Biochemist: The target is a DUF6488 family protein from Chitinimonas, possibly just one domain of it.

Target: MKLWKQTLIGTLFALSTLAAHAHGNHGDEEPISKDGATARGNKVIEMLVDSKKLQLSWKMTSAKEISSRDTPNGPVWVVSYQNPAESDTAKRTLYIFLDDVGNYLGANHTGTL

Starting 71-residue minibinder: QALIFFRSRENILRFIYYYLPRRENRRLLEQLQELERAGESGEQEYLEFMLEMKKEEPKLYKEMMESMRRQ

Co-folded model of the target and the binder:
């Protein structure tokens, strides 16, 4: 019993397209709350540590600031973390960017986009 | 100033190309070309493309983002 990823993806894609027509504009998903953005940011921290993009010490940090930034293409959540264990001061603050429904858009140490 | 991701830039572009089959959307395709030309330091180009894809192709965007998260 073998399920090819391409076969499953193709089938799900076709069903998703039909569901979009049946359900109208799926792009109207509701924005997540500030608490939702915080929870998503915490998960992103875990994933970045697990992927060896961040030191383990980042798992012990908490969200410091949570804000929503307006852009020409819609709002972006910015969730910041500070890690005093990081010896390079330029890397002690991490900014996580999420779209309005919580998808991970990227992170950097400057907070600028 | 490069964005930090779970995956390499090459893998991210492969996800984008897999989920962007519609050649009729010239604006989105042009933005993808700009993202490719910008290279590793194309933070603004990446953000603009992803948010435009969310606006123009919300179901494909959602599936792409879910697939990136799962892997």
């Amino acid at each position: 019993m073998k399920l090819w990823k391409q076969t499953l993806i193709g089938t799900l894609f076709a069903l998703s397209t039909l569901a979009a027509h049946a359900h109208g504009n799926h792009g109207d998903e509701e924005p997540i709350s500030k608490d939702g953005a915080t929870a998503r940011g915490n998960k992103v921290i875990e994933m970045l540590v697990d992927s060896k993009k961040l030191q383990l010490s980042w798992k012990m940090t908490s969200a410091k600031e949570i804000s929503s930034r307006d852009t020409p293409n819609g709002p972006v959540w910015v969730v910041s973390y500070q890690n005093p264990a990081e010896s390079d001061t330029a890397k002690r603050t991490l900014y996580i960017f999420l779209d309005d429904v919580g998808n991970y858009l990227g992170a950097n140490h400057t907070g600028t986009l | 100033q490069a964005l930090i991701f779970f995956r390499s830039r090459e893998n991210i572009l492969r996800f984008i190309y897999y989920y962007l089959p519609r050649r009729e959307n010239r604006r989105l395709l042009e933005q993808l070309q700009e993202l490719e030309r910008a290279g590793e330091s194309g933070e603004q180009e990446y953000l603009e493309f992803m948010l435009e894809m969310k606006k123009e192709e919300p179901k494909l965007y959602k599936e792409m983002m879910e697939s990136m998260r799962r892997q």

Where does the binder sit?

Structural biologist: Its N-terminal loop lies along the target's strand around Gly106, while its third and fourth helices reach the loop around Asp99. All structures and outcomes here are computed, with binding judged from predicted interfaces rather than measured.

Biochemist: Round one mutates the binder: methionine in place of Phe15 and phenylalanine in place of Leu60.

Structural biologist: The calculation strongly favors this, making it the running best. Neither helical position steadily touches the target, so the effect is presumably indirect. The pose shifts, bringing binder Gln1 to target Thr110 and binder Leu47 to target Phe97.

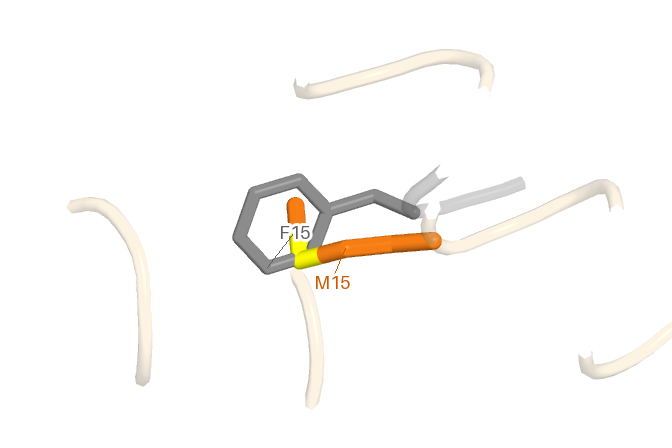
Methionine (orange) in place of Phe15 (gray), with no target residue (blue in close-ups) near enough to draw. These views use one predicted model apiece and draw its polar contacts as dashes; the discussion ignores those that don't recur across predictions.

Biochemist: Isoleucine in place of Leu3 and leucine in place of Phe5?

Structural biologist: Far inferior by the score. Ile3 loses the packing against target Phe97, and Leu5 only grazes target Gly106, where Phe5 rested. Either loss could loosen the loop.

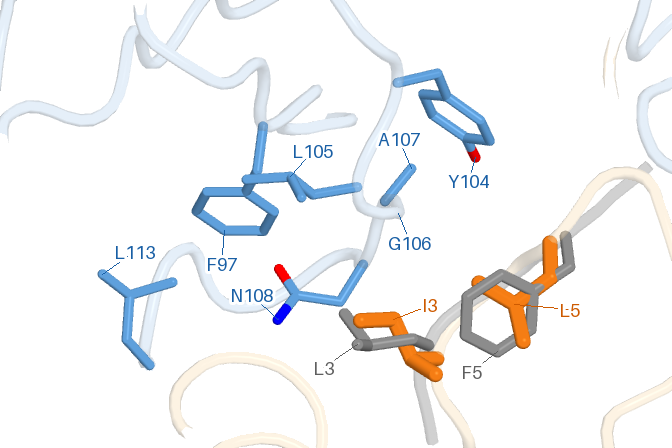
Isoleucine in place of Leu3 and leucine in place of Phe5, near target Phe97 and Gly106.

Biochemist: Tyrosine in place of Phe6, with methionine in place of Glu63?

Structural biologist: The calculation heavily disfavors them. Tyr6 keeps target Met47, Leu48 and Tyr104 but loses Val44; its hydroxyl may suit that greasy patch poorly. Position 63 is marginal either way.

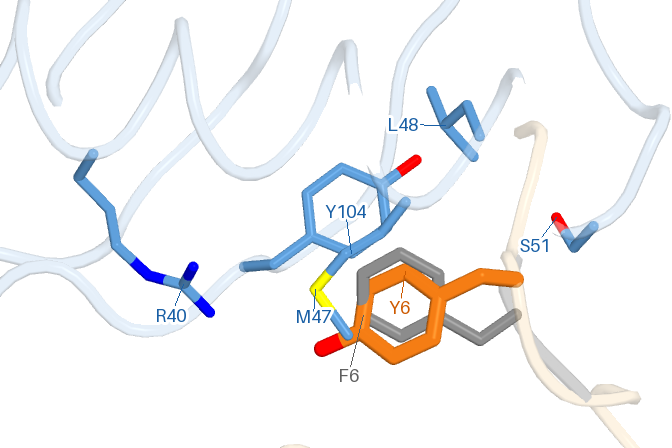
Tyrosine in place of Phe6, beside target Met47, Leu48 and Tyr104.

Biochemist: What about serine in place of Arg23, tyrosine in place of Asn25 and histidine in place of Glu63?

Structural biologist: Much inferior by the score, with no reliable placement of the binder. Among the old residues, only Glu63 even brushed the target, at His23, so contacts don't explain it.

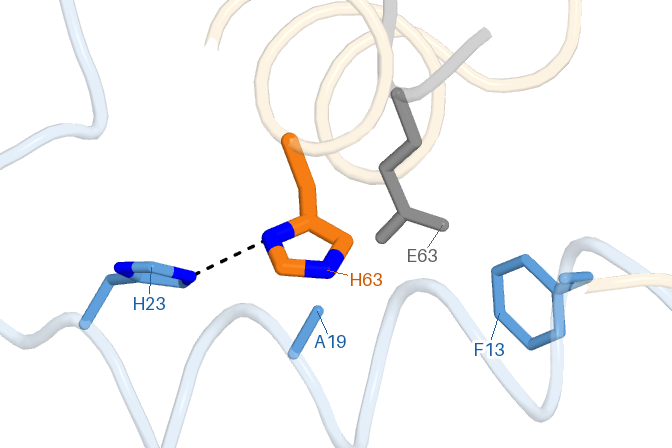
Histidine in place of Glu63, near target Phe13, Ala19 and His23.

Biochemist: Aspartate in place of Glu43, tyrosine in place of Pro58 and alanine in place of Lys62?

Structural biologist: Strongly disfavored, and again the docking is uncertain. Lys62 lay against target Glu29, and Glu43 grazed target Asn108. Shorter side chains may not reach, though replacing the proline could also disturb helix 4.

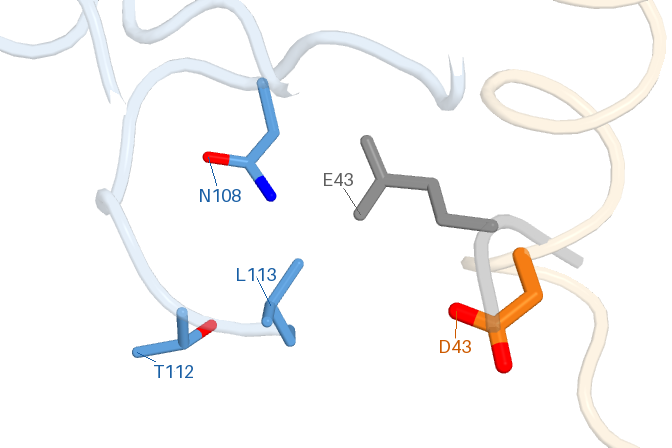
Aspartate in place of Glu43, near target Asn108, Thr112 and Leu113.

Biochemist: Round six has asparagine in place of Gln1, phenylalanine in place of Leu3 and lysine in place of Glu52.

Structural biologist: Superior by the score, so this becomes the running best. Phe3 keeps target Phe97, Gly106 and Ala107 and adds Asn108 and Leu113. Positions 1 and 52 lose their hydrogen bonds to target Thr110 and Asn73, respectively. The broader ring plausibly compensates, but no variant isolates it.

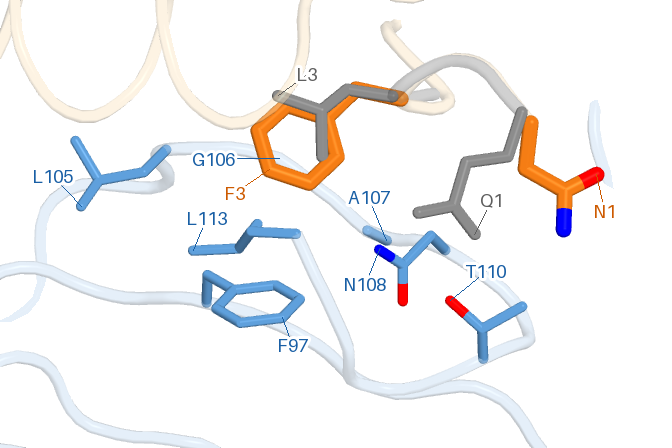
Phenylalanine in place of Leu3 and asparagine in place of Gln1, near target Phe97, Thr110 and Leu113.

Biochemist: Methionine in place of Phe3 and glutamine in place of Phe6?

Structural biologist: That pair is sharply disfavored. Met3 loses target Leu113, while polar Gln6 keeps target Met47 but loses Leu48 and Tyr104. Less hydrophobic surface is probably buried.

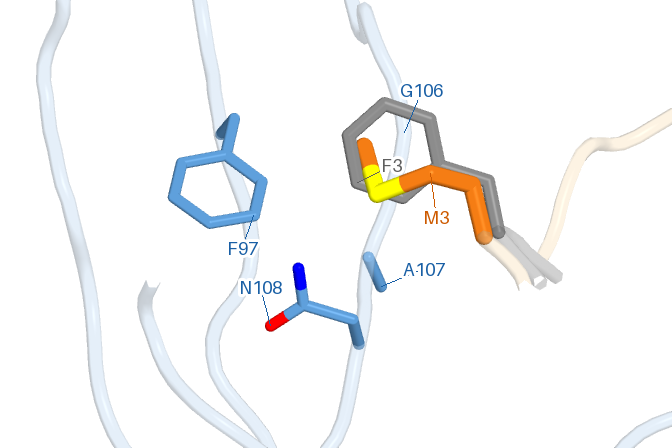
Methionine in place of Phe3, beside target Phe97, Gly106, Ala107 and Asn108.

Biochemist: Methionine in place of both Gln44 and Lys54?

Structural biologist: By the score, far inferior, and no dependable pose emerges. Gln44 only skimmed target Leu113, but Lys54 packed against target Asp99 and formed a salt bridge with Asp100. Losing that charge is the likelier cause.

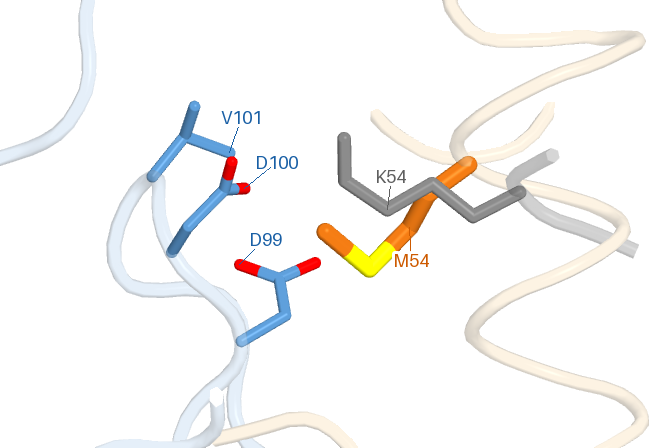
Methionine in place of Lys54, by target Asp99, Asp100 and Val101.

Biochemist: Leucine in place of Phe3, glutamate in place of Gln44 and methionine in place of Phe49?

Structural biologist: The calculation disfavors these greatly and cannot settle the binder's position. Phe3's broad packing is at stake, yet leucine served earlier designs, so the other mutations may contribute, although both positions had little or no target contact.

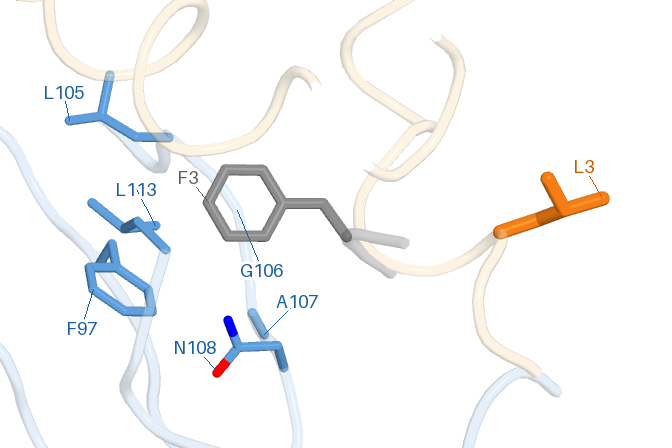
Leucine in place of Phe3, near target Phe97, Gly106 and Leu113.

Biochemist: Leucine in place of Phe6, isoleucine in place of Glu48 and histidine in place of Lys54?

Structural biologist: Markedly inferior by the score, without a trustworthy pose. Glu48 was peripheral, but the ring against target Met47, Leu48 and Tyr104 is gone. Histidine, shorter and mostly neutral, is also a poor substitute for lysine beside target Asp100.

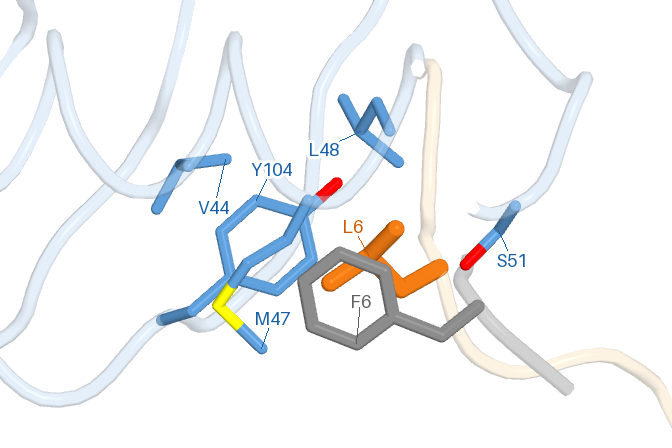
Leucine in place of Phe6, near target Met47, Leu48 and Tyr104.

Biochemist: Proline in place of Phe6 and valine in place of Leu47?

Structural biologist: The calculation favors this, and it is carried forward as the running best. Pro6 leaves target Met47 and Leu48 to lie against Tyr104 and Leu105. Val47 trades target Phe97 and Leu105 for Leu113, which binder Phe3 relinquishes. Proline may stiffen the loop in the shifted pose, but the mutations share the credit.

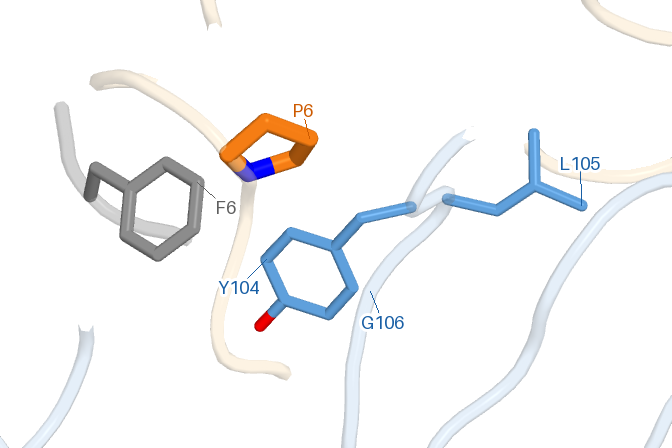
Proline in place of Phe6, beside target Tyr104, Leu105 and Gly106.

Biochemist: Valine in place of Arg7 and lysine in place of Arg22?

Structural biologist: Heavily disfavored. Neither position holds a steady target contact, so the cause is unclear, but the pose moves and binder Glu43 loses its hydrogen bond to target Asn108.

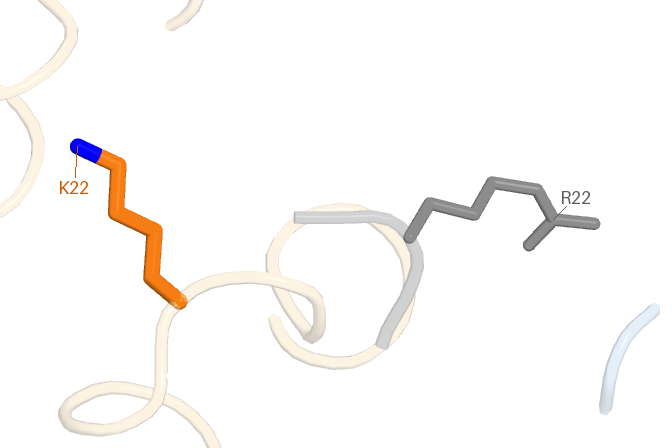
Lysine in place of Arg22, with no target residue close enough to draw.

Biochemist: Serine in place of Ala2 and methionine in place of Glu48?

Structural biologist: The score rates this inferior. Ser2, like alanine, only brushes the target's strand. Met48 gains packing against target Thr71, Pro72 and Asn73, plus a backbone hydrogen bond, so the added contacts don't account for the result.

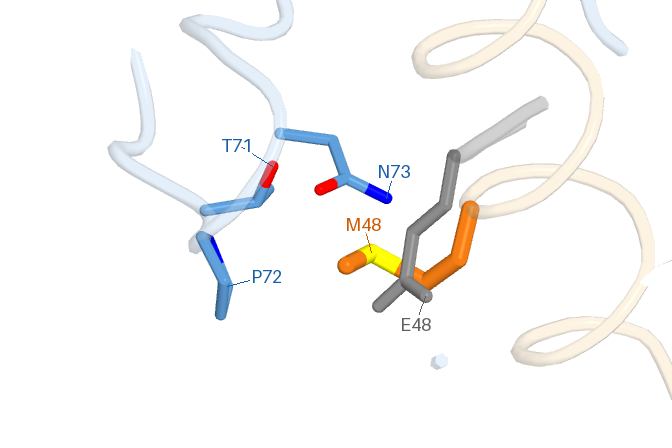
Methionine in place of Glu48, against target Thr71, Pro72 and Asn73.

Biochemist: Methionine in place of Ile12, lysine in place of Arg22 and glutamate in place of Lys59?

Structural biologist: Disfavored by the calculation. None steadily contacts the target, before or after. Binder Lys55 does slip off target Asn73, suggesting an indirect effect.

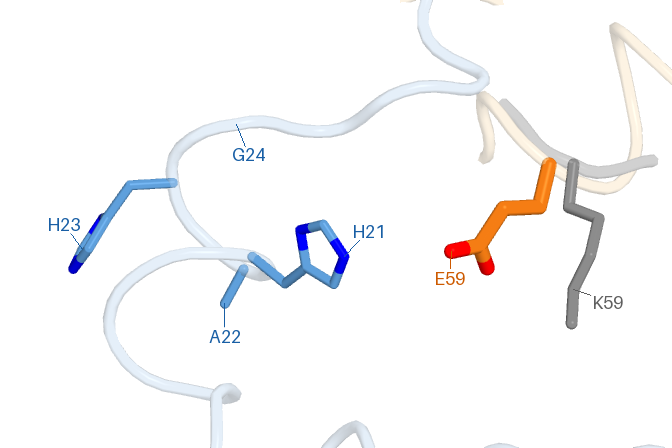
Glutamate in place of Lys59, near target His21, Ala22 and His23.

Biochemist: Serine in place of Ala2 again, now with lysine in place of Met50?

Structural biologist: This is far inferior by the score. Lys50 hydrogen-bonds to the backbone of target Leu105, which methionine merely grazed. However, binder Pro6 loses that leucine, Ile4 its packing on target Ala107, and Glu43 its bond to target Asn108. The new charge may displace better interactions.

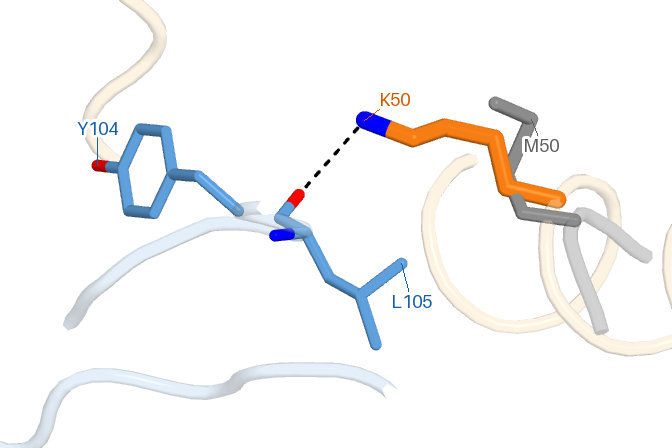
Lysine in place of Met50, beside target Tyr104 and Leu105.

Biochemist: Serine in place of Ala2, valine in place of Arg7 and glutamate in place of Lys59?

Structural biologist: The calculation strongly disfavors the combination. The new residues at most brush the target. Binder Phe3 regains target Asn108 and Leu113, but Glu43's hydrogen bond disappears again, which may matter more.

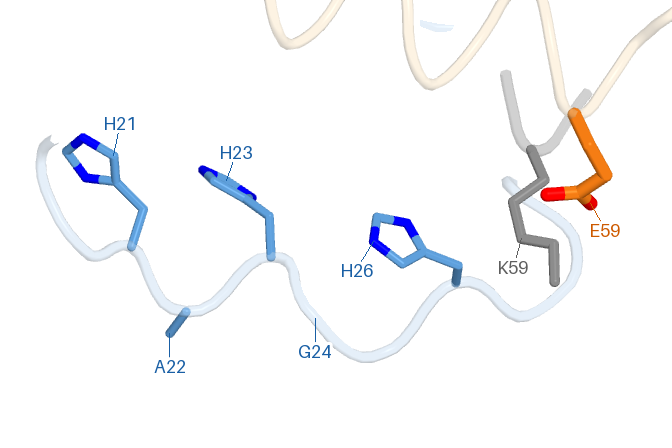
Glutamate in place of Lys59, near target His21, His23 and His26.

Biochemist: Arginine in place of Gln44, with glutamate in place of Lys59?

Structural biologist: Much inferior by the score. Arg44 packs against target Leu113 as glutamine did, Glu59 grazes target Ala22, and binder Lys52 leaves target Asn73. These small differences explain little.

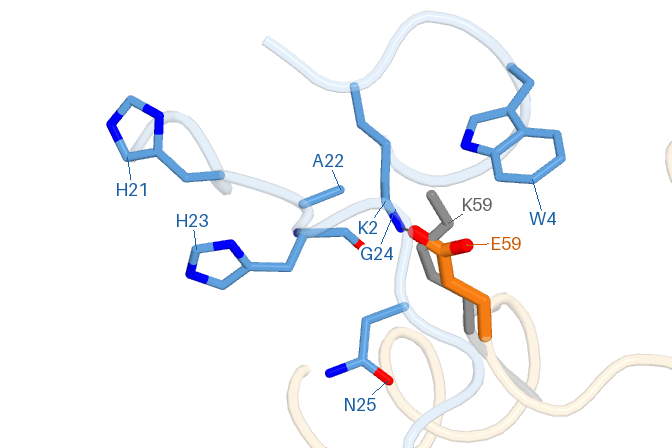
Glutamate in place of Lys59, near target His21, Ala22 and His23.

Biochemist: Phenylalanine in place of both Pro6 and Met15?

Structural biologist: Restoring these starting residues is strongly disfavored. Phe6 recovers target Met47 and Leu48 but gives up Leu105, and Phe15 reaches target Thr11. Proline may pair better with binder Val47, though position 15 could equally be responsible.

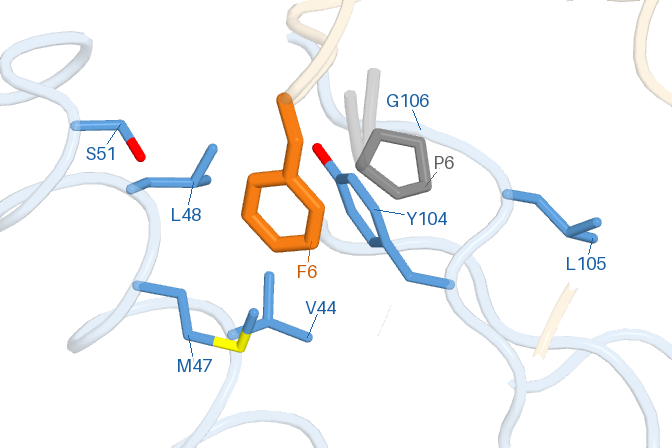
Phenylalanine in place of Pro6, near target Met47, Leu48, Tyr104 and Leu105.

Biochemist: Which design comes out best overall?

Structural biologist: The one from round eleven, which also carries the mutations of rounds one and six. It is far superior to the start by the score, with a confidently predicted interface.

Final binder: NAFIFPRSRENILRMIYYYLPRRENRRLLEQLQELERAGESGEQEYVEFMLKMKKEEPKFYKEMMESMRRQ

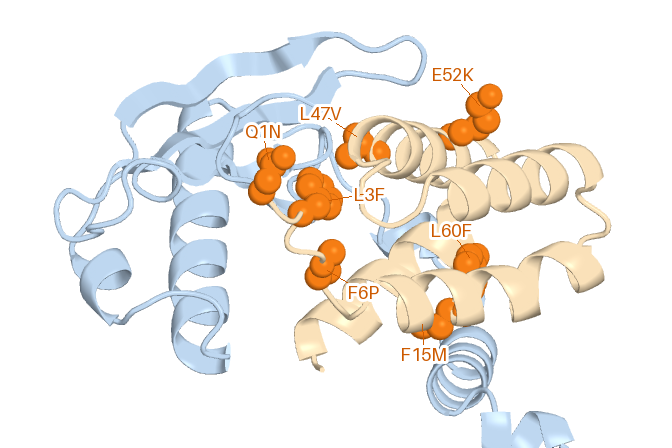
The final complex, target pale blue and binder pale orange, with side chains that differ from the start as orange spheres.

Biochemist: So what does this target want from a binder?

Structural biologist: The predictions favor a loop laid along the target's strand. Binder Phe3 puts an aromatic ring against target Phe97, Ile4 makes backbone hydrogen bonds with target Tyr104 and Ala107, and compact Pro6 covers target Tyr104 and Leu105, accompanied by a small hydrophobic Val47 against target Leu113.

Around that core, they favor positively charged binder Lys54 for target Asp100, Tyr61 hydrogen-bonding to target Asp99, and Glu43 to target Asn108. Binder Leu51, Lys52 and Lys55 pack around target Asn73.

They disfavor designs that replace Phe3 or Lys54, put tyrosine, glutamine or leucine at position 6, or carry Ser2, Lys50 or Glu59. Since mutations always came in groups, each preference is an inference, and extra contacts alone do not ensure stronger predicted binding.